Client: My target is a head-tail adaptor protein from Rhodobacterales, possibly just one domain of it. The site spans strands and neighbouring loops, and my binder is a nanobody.

Target: MIRAGNMREQIKFERKTETVQPSGAVQVLWQHEQTMRAELVQESAEAFLSGVERTEDRKVFRLWACDWITTELHLIHDGYTYRIAKVLPIDRLCIELHCVNAVDEVQL

Starting nanobody: QVQLQESGGGVVGPGGSLRLACAFSGRTSGINMIAWFRQTPGEERDFVAAIFWRSGRPSYGDFVEGRFTITRDNAKNTVNLQMNFLKPEDTADYYCAAIDGDDPLEKSLYWGQGTQVTVSS

Predicted complex (target, then binder):
């Protein structure tokens, strides 16, 4: 059963682009890929830990299946950037994205 | 808003074939896939097949067992479902659906009106 009405969160996907500078150095940029709606089904282990805020925030999003979403993308939600640790199929038409906060810079 | 219209339903004997078409128009920029579902009276709609918007890669429900083929015809703005080796249990209303992951109205799933397929001996 597909529950489209629960997909109220806005998430944005970014793809890494590498550009070779005239000096020969590689510039890494994260560029917008697409915005999508998703359900936030779980967030941070803080909900299970008494009184302590973790520095590594975790979220699980549920959304319609997409062929172009991979763990190479970044996900932006509420202004925070997340790495996609897993892309898991659920139901026939939906996936879950298991995301962790991208606290480290992704410079090369 | 995407708009959908199904056609191609009808009555066929067991082992026969039908080709359903889903014509789509309107806003398509956020569509992830177009899919076919089917429904018998009193039941929930069952997934039949989908085609992913960007890649054109198909996906099928388990009961299809290689009998159906979903294709997209960009020139005609249609998604077609070729149904072969039809069985009486394939009798249902068949619905085309568009799944739009980036709908500003938060309605992610759009349905056509349906087309009846009847497989009778």
């Amino acid at each position: 059963m597909i529950r489209a009405g629960n997909m109220r969160e806005q998430i944005k996907f970014e793809r890494k682009t590498e550009t070779v500078q005239p000096s020969g150095a590689v510039q890494v940029l994260w560029q917008h890929e697409q915005t999508m709606r998703a359900e936030l089904v779980q967030e941070s282990a803080e909900a299970f830990l008494s009184g302590v805020e973790r520095t590594e925030d975790r979220k699980v999003f549920r959304l319609w299946a997409c062929d172009w979403i991979t763990t190479e993308l970044h996900l932006i939600h509420d202004g925070y950037t997340y790495r996609i640790a897993k892309v898991l199929p659920i139901d026939r038409l939906c996936i879950e994205l298991h995301c962790v906060n991208a606290v480290d810079e992704v410079q090369l | 808003q995407v708009q959908l219209q199904e056609s191609g339903g009808g009555v066929v004997g067991p082992g026969g074939s039908l080709r359903l078409a889903c014509a789509f128009s309107g806003r398509t920029s956020g569509i992830n896939m177009i899919a076919w579902f089917r429904q018998t009276p009193g039941e929930e709609r069952d997934f039949v097949a989908a085609i992913f918007w960007r890649s054109g890669r198909p996906s099928y429900g388990d009961f299809v067992e290689g009998r159906f083929t979903i294709t997209r015809d960009n020139a005609k703005n249609t998604v077609n479902l070729q149904m072969n080796f039809l069985k009486p249990e394939d009798t249902a209303d068949y619905y085309c659906a568009a799944i739009d992951g980036d709908d500003p109205l938060e309605k992610s799933l759009y349905w056509g009106q349906g087309t009846q397929v009847t497989v009778s001996s």

Consultant: All structures and binding effects here are predictions from evaluating modelled interfaces, not measurements. Numbering is sequential along each chain, not an antibody scheme. Each trial changes the binder and is compared with the reference, the best design so far.

Client: Binder N32 in CDR1 rests on target C66. R54 in CDR2 salt-bridges target E33, hydrogen-bonds to Q34 and lies against W68. Going by the predictions, would I regret ordering N32G with R54L?

Consultant: Probably; predicted binding gets worse, so the start remains the reference. No reliable pose emerges. Removing arginine's polar links or loosening CDR1 with glycine could be responsible.

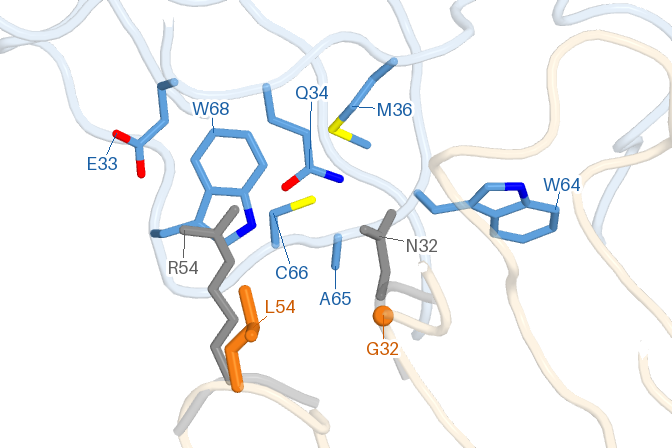
R54L and N32G laid onto the earlier pose near target E33, Q34, C66 and W68, with old side chains gray, new ones orange and target residues blue. In every panel, a dashed line is a polar contact in that particular model; some don't hold up in repeat predictions, and the text doesn't count them.

Client: In CDR3, D103 grazes target R37 and L105 has no steady contact. In the model, do D103L and L105G tighten or loosen the complex?

Consultant: They tighten the modelled complex greatly, and both enter the reference. G105 makes a backbone-to-backbone hydrogen bond with target M7, binder P104 settles against target R37, and L103 only brushes those two target residues. Glycine may let the backbone approach closely, though neither change is isolated.

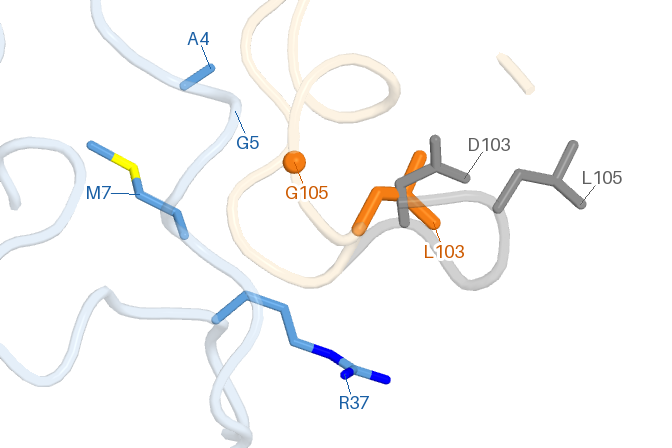
L105G and D103L near target M7 and R37, with the old binder laid onto the new pose.

Client: R54 holds target E33, Q34 and W68, S59 skims target R92, and G101 and G105 bond to the target backbone at R37 and M7. What's the likely effect of R54M, S59Q, G101L and G105E?

Consultant: Likely a large loss in binding. M54 has no steady partner and Q59 still skims R92. L101 meets target M36 and W64, and E105 meets target G5, M7, R8 and R37, but both backbone bonds vanish. The added packing apparently cannot replace the lost polar links.

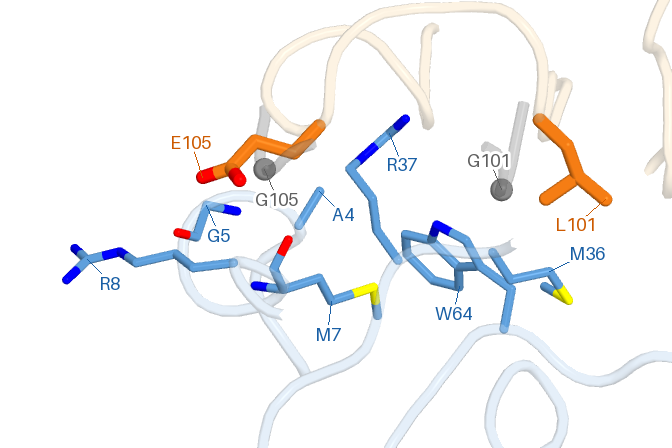
G105E and G101L near target M7, R8, M36, R37 and W64.

Client: F52 in CDR2 lies against target A65 and D67, while L109 in CDR3 has no stable partner. Would F52L with L109F hurt the predicted grip?

Consultant: No, predicted binding holds about steady, and the reference stays. L52 keeps the same partners, F109 reaches target I2 and W64, and binder D102 meets target T35. The extra contacts bring no evident net benefit.

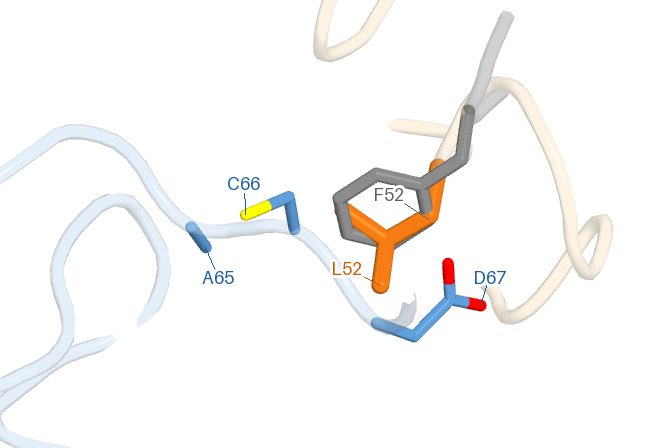
F52L beside target A65, C66 and D67.

Client: Suppose F52L and L109F come with R54D and D100Y. R54 still engages target E33, Q34 and W68, and D100 in CDR3 touches nothing steadily. Does that weaken or strengthen the modelled grip?

Consultant: It strengthens the modelled grip, and all four carry forward. D54 hydrogen-bonds to the backbone of target D67 and W68, despite D67's like charge. Y100 grazes target W64, L52 lies on target A65 and C66, and F109 meets target I2, A4 and W64. Binder N32 and M33 also gain packing on W64. Since F52L with L109F is neutral, the gain probably needs R54D, D100Y or both. A short carboxylate is well suited to accepting bonds from backbone amides.

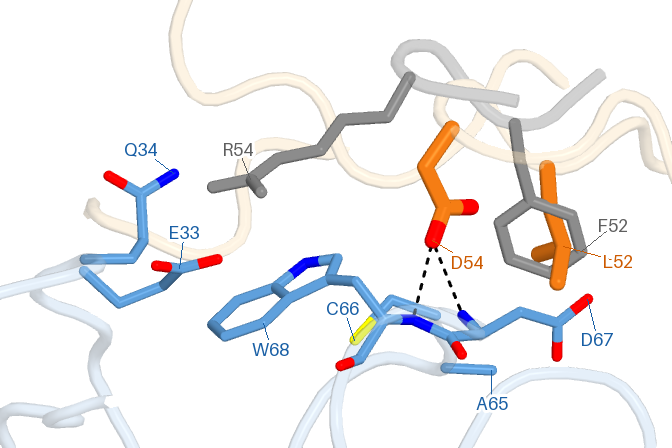
R54D and F52L near target E33, Q34, A65, D67 and W68.

Client: N32 now bonds to the backbone of target W64 and A65, and S59 brushes target R92. Do N32P and S59T leave the target more firmly bound in the model?

Consultant: No, far less firmly, the model predicts, and it finds no dependable pose. Proline lacks asparagine's hydrogen-bonding amide and restricts the backbone, which may matter more than altering the marginal S59.

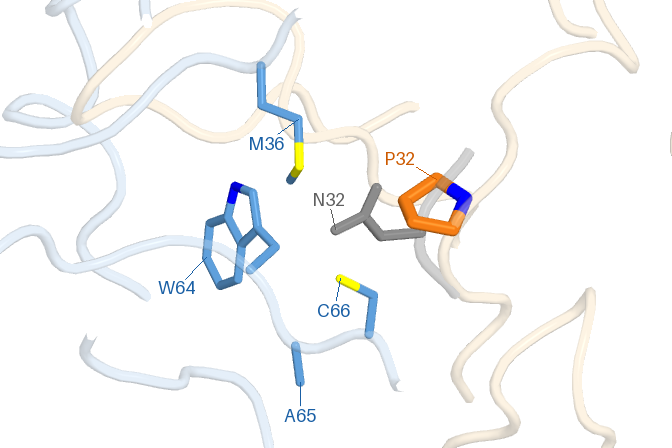
N32P laid onto the earlier pose near target W64, A65 and C66.

Client: G101 bonds to target R37's backbone, and F109 sits against target I2, A4 and W64. Is G101W with F109M an order I'd be likely to regret?

Consultant: Probably; predicted binding gets far worse, with no trustworthy placement. Tryptophan may crowd the close backbone approach, while methionine gives up an aromatic face beside W64.

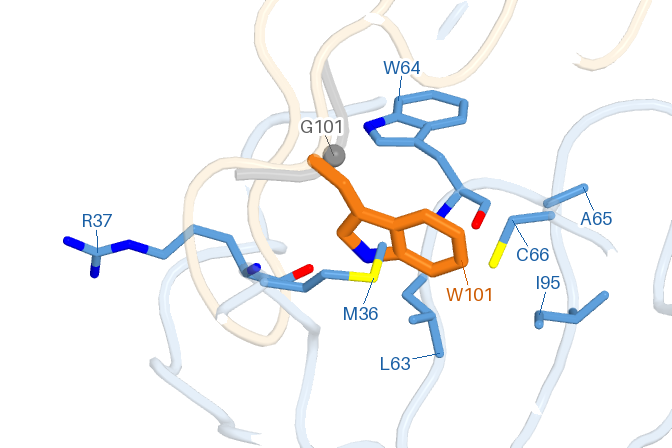
G101W laid onto the earlier pose near target M36, R37 and W64.

Client: L52 contacts target A65 and C66, and I99 in CDR3 leans on target W64. Do L52M and I99V tighten or loosen the computed complex?

Consultant: They loosen the computed complex greatly. The pose is too uncertain for contacts to explain why such conservative changes cost so much; valine may simply cover less of W64.

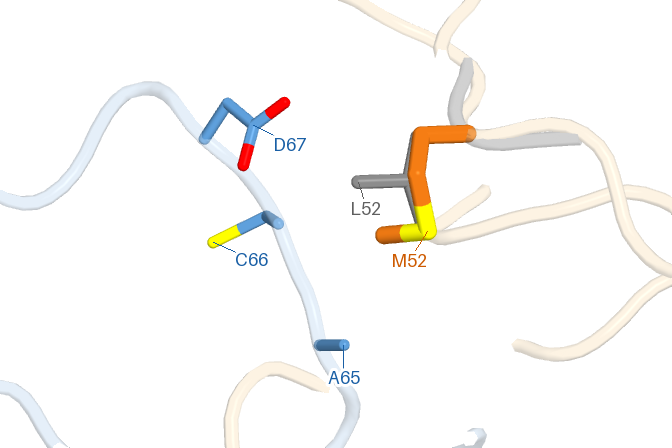
L52M laid onto the earlier pose beside target A65, C66 and D67.

Client: With I99 on target W64 and L103 just brushing target M7 and R37, what's the likely effect of I99R and L103V?

Consultant: Likely a large loss in binding, without a settled pose. I suspect a long, charged arginine fits poorly where compact isoleucine meets the ring, although L103V may contribute.

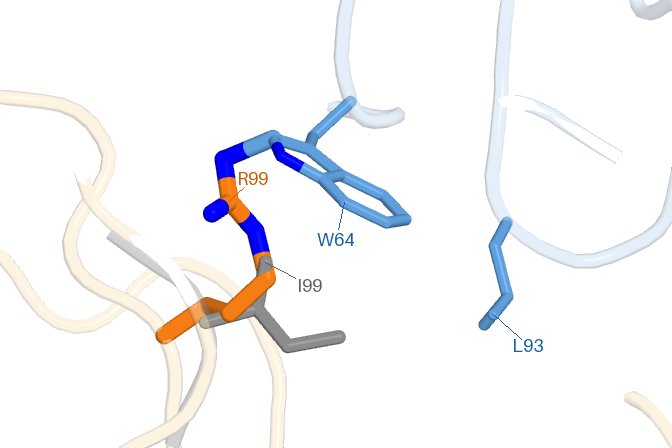
I99R near target W64 and L93.

Client: D54 bonds to the backbone of target D67 and W68, and E106 in CDR3 skims target A4 and G5. Would D54L with E106F hurt the predicted grip?

Consultant: Yes, predicted binding weakens sharply, and the binder cannot be placed reliably. Leucine's side chain cannot make aspartate's hydrogen bonds, and phenylalanine may sit awkwardly at the interface edge.

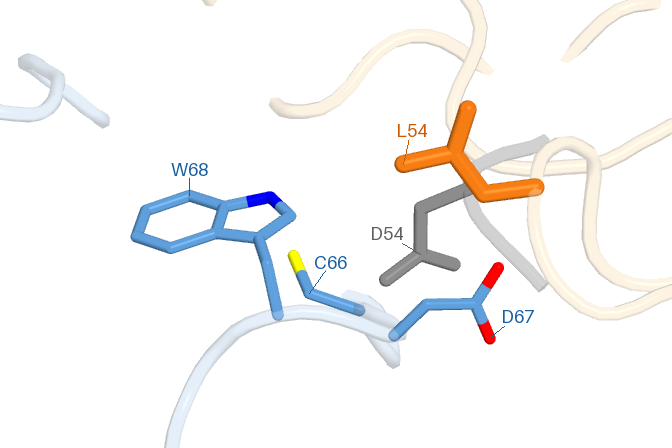
D54L beside target C66, D67 and W68.

Client: W53 in CDR2 has no lasting target contact, and E106 only skims target A4 and G5. Do W53S and E106D weaken or strengthen the modelled grip?

Consultant: They strengthen it in the model, and both join the reference. S53 remains unengaged, D106 skims the same residues, and binder F109 loses target A4. The contacts don't explain this gain.

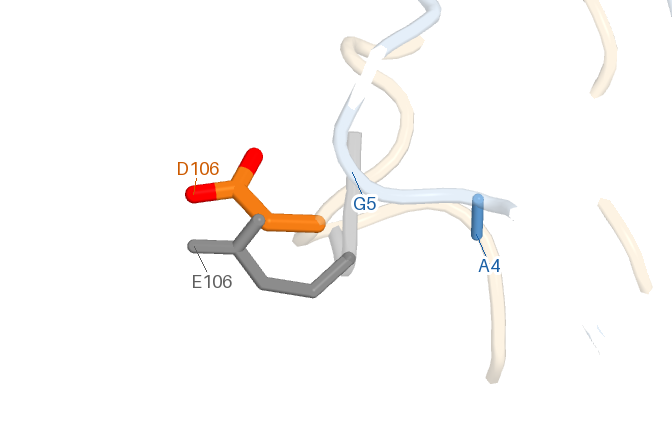
E106D near target A4 and G5.

Client: I99 rests on target W64, and G105 bonds to target M7's backbone. Are I99F and G105Y expected to hold the target more firmly than the reference does?

Consultant: No, the expected hold is far weaker. The pose shifts: F99 meets target M36 and W64, and Y105 meets target A4 and W64. The M7 bond disappears, and binder M33 leaves target W64 and A65. The larger rings seem to push the binder out of position.

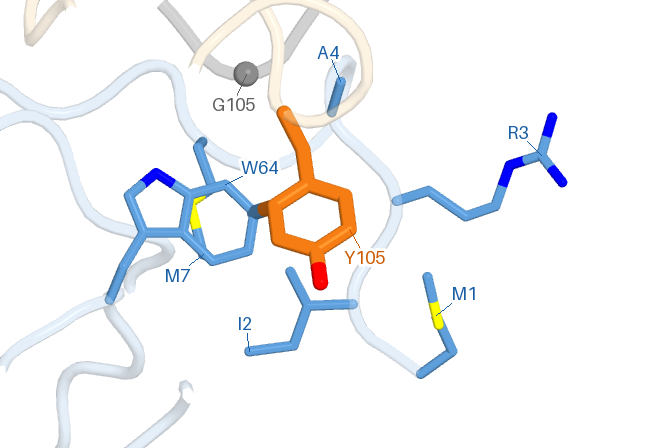
G105Y near target I2, A4, M7 and W64.

Client: D102 in CDR3 lightly touches target T35, M36 and R37, and G105 has its M7 bond. Might I regret ordering D102N with G105K?

Consultant: Probably; predicted binding gets far worse. N102 meets target M36 and bonds to W64's backbone, but K105 finds no steady partner. Binder G101 loses its R37 bond and N32 loses W64. The loop appears to rearrange, surrendering more than it gains.

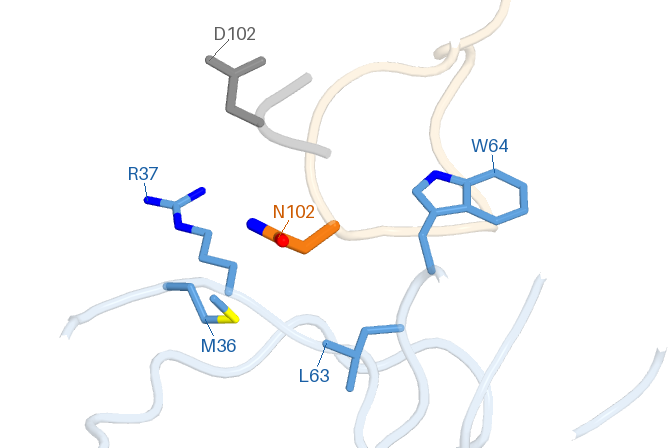
D102N near target M36, R37 and W64, with the old binder laid onto the new pose.

Client: From those same reference contacts, do D102Y and G105W tighten or loosen the modelled complex?

Consultant: They loosen the modelled complex. In a shifted pose, Y102 lies against target M36, C66 and W68, hydrogen-bonding to W68 and the W64 backbone, while W105 rests on target R8. The G101 and G105 backbone bonds go, as does N32's hold on W64. Tyrosine's contacts may compensate only partly.

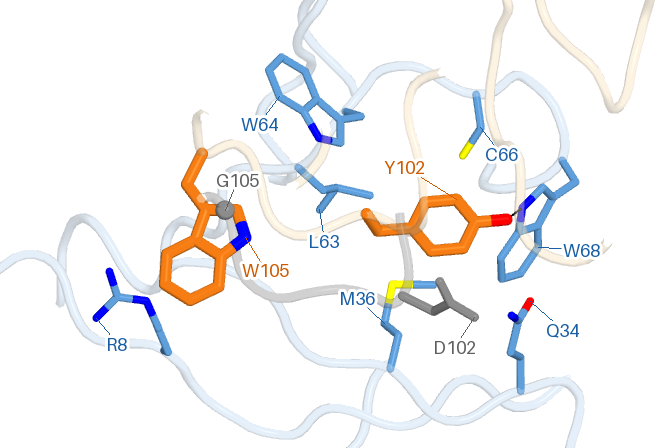
D102Y and G105W near target R8, M36, W64 and W68, with the old binder laid onto the new pose.

Client: D106 grazes target A4 and G5, while S108 in CDR3 touches and hydrogen-bonds to target W64. What's the likely effect of D106V and S108G?

Consultant: Likely a loss in binding. V106 just reaches A4, and G108 has no steady contact. Removing serine's hydroxyl beside W64 is a plausible cause, though D106V cannot be excluded.

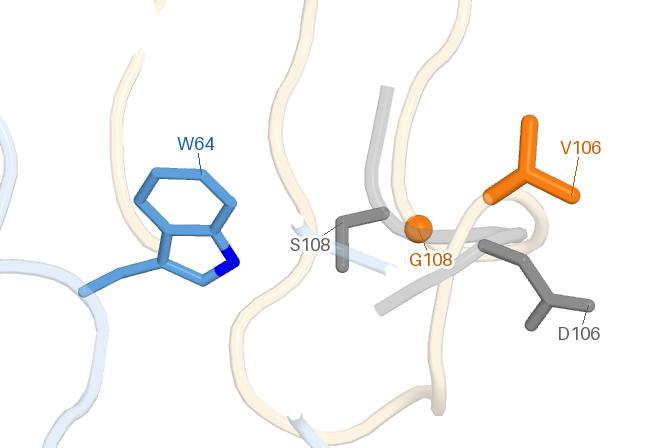
D106V and S108G with target W64.

Client: L52 lies along target A65, C66 and D67, and G105 bonds to target M7. Would L52F with G105V hurt the predicted grip?

Consultant: Yes, predicted binding weakens greatly, leaving no convincing pose. Earlier references accommodate F52, so I mainly suspect valine, whose branched side chain restricts backbone shapes open to glycine.

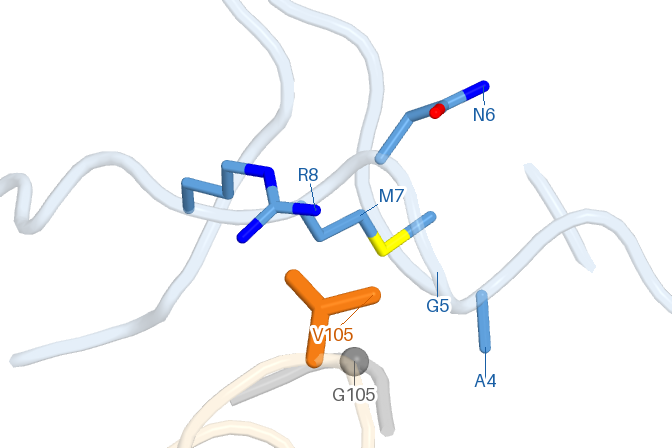
G105V near target A4, G5, M7 and R8.

Client: G101 bonds to target R37 and S108 to target W64. Do G101Q and S108I weaken or strengthen the computed grip?

Consultant: They weaken the computed grip severely, and the placement is uncertain. Glutamine may obstruct the backbone pairing, while isoleucine replaces a hydrogen-bonding hydroxyl with bulk.

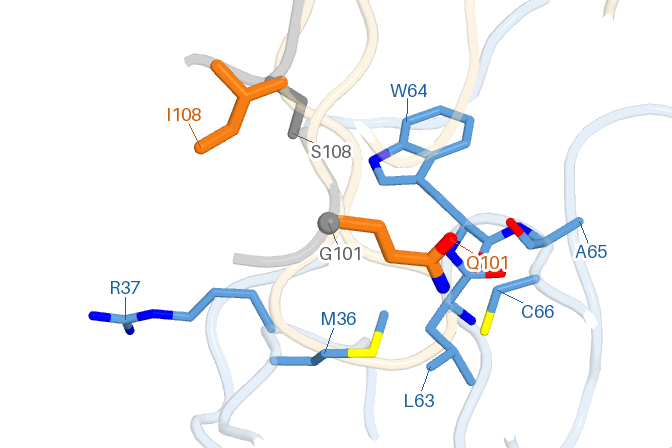
G101Q and S108I laid onto the earlier pose near target M36, R37 and W64.

Client: N32 bonds to target W64 and A65, and M33 contacts both plus target L93. Y100 grazes W64, and F109 meets target I2 and W64. Do N32F, M33L, Y100I and F109L give a firmer predicted hold than the reference?

Consultant: No, a far weaker predicted hold, with no reliable pose. All four alter W64's surroundings, so disrupted packing and lost asparagine bonds are plausible, but no single change can be blamed.

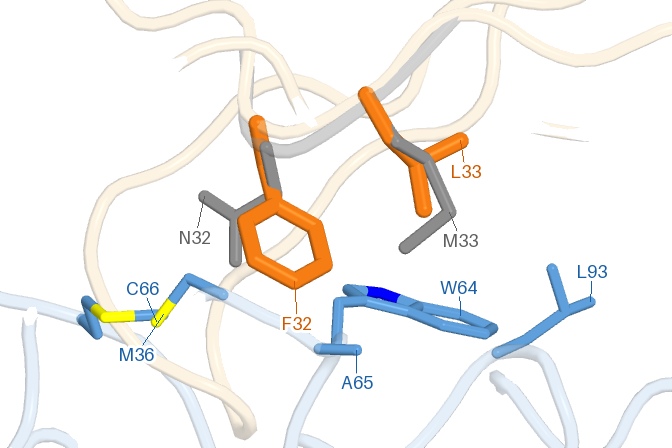
N32F and M33L laid onto the earlier pose near target W64, A65 and L93.

Client: Which design comes out best overall?

Consultant: The reference from trial 11, predicted to bind far better than the start. It carries F52L, W53S, R54D, D100Y, D103L, L105G, E106D and L109F.

Final nanobody: QVQLQESGGGVVGPGGSLRLACAFSGRTSGINMIAWFRQTPGEERDFVAAILSDSGRPSYGDFVEGRFTITRDNAKNTVNLQMNFLKPEDTADYYCAAIYGDLPGDKSFYWGQGTQVTVSS

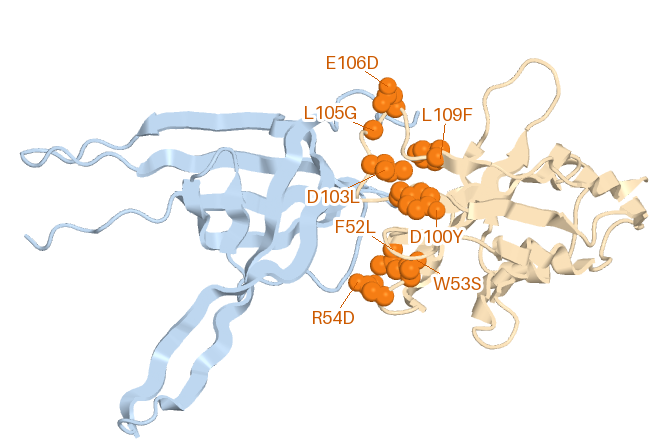
The whole final complex, with the target pale blue, the binder pale orange and side chains that differ from the start as orange spheres.

Client: What does this target want from a binder?

Consultant: The predictions favor enclosing target W64 with hydrophobic binder residues M33, I99 and F109, alongside small hydrogen-bonding N32 and S108. They favor glycine at binder positions 101 and 105, pairing with the target backbone at R37 and M7, with P104 against R37.

Along target A65 to W68, they favor hydrophobic L52 and a short acceptor at 54, with binder S55 and R57 engaging target D67. The framework contributes F37 against target I2, F47 against target R92 and L93, and polar links from Y60 and D62 to R92.

Because the changes come in groups, these preferences are inferences. The predictions argue against replacing either CDR3 glycine, stripping the polar groups from 32, 54 or 108, or reshaping I99. Extra bulk that adds contacts while breaking backbone hydrogen bonds is a poor trade in these models.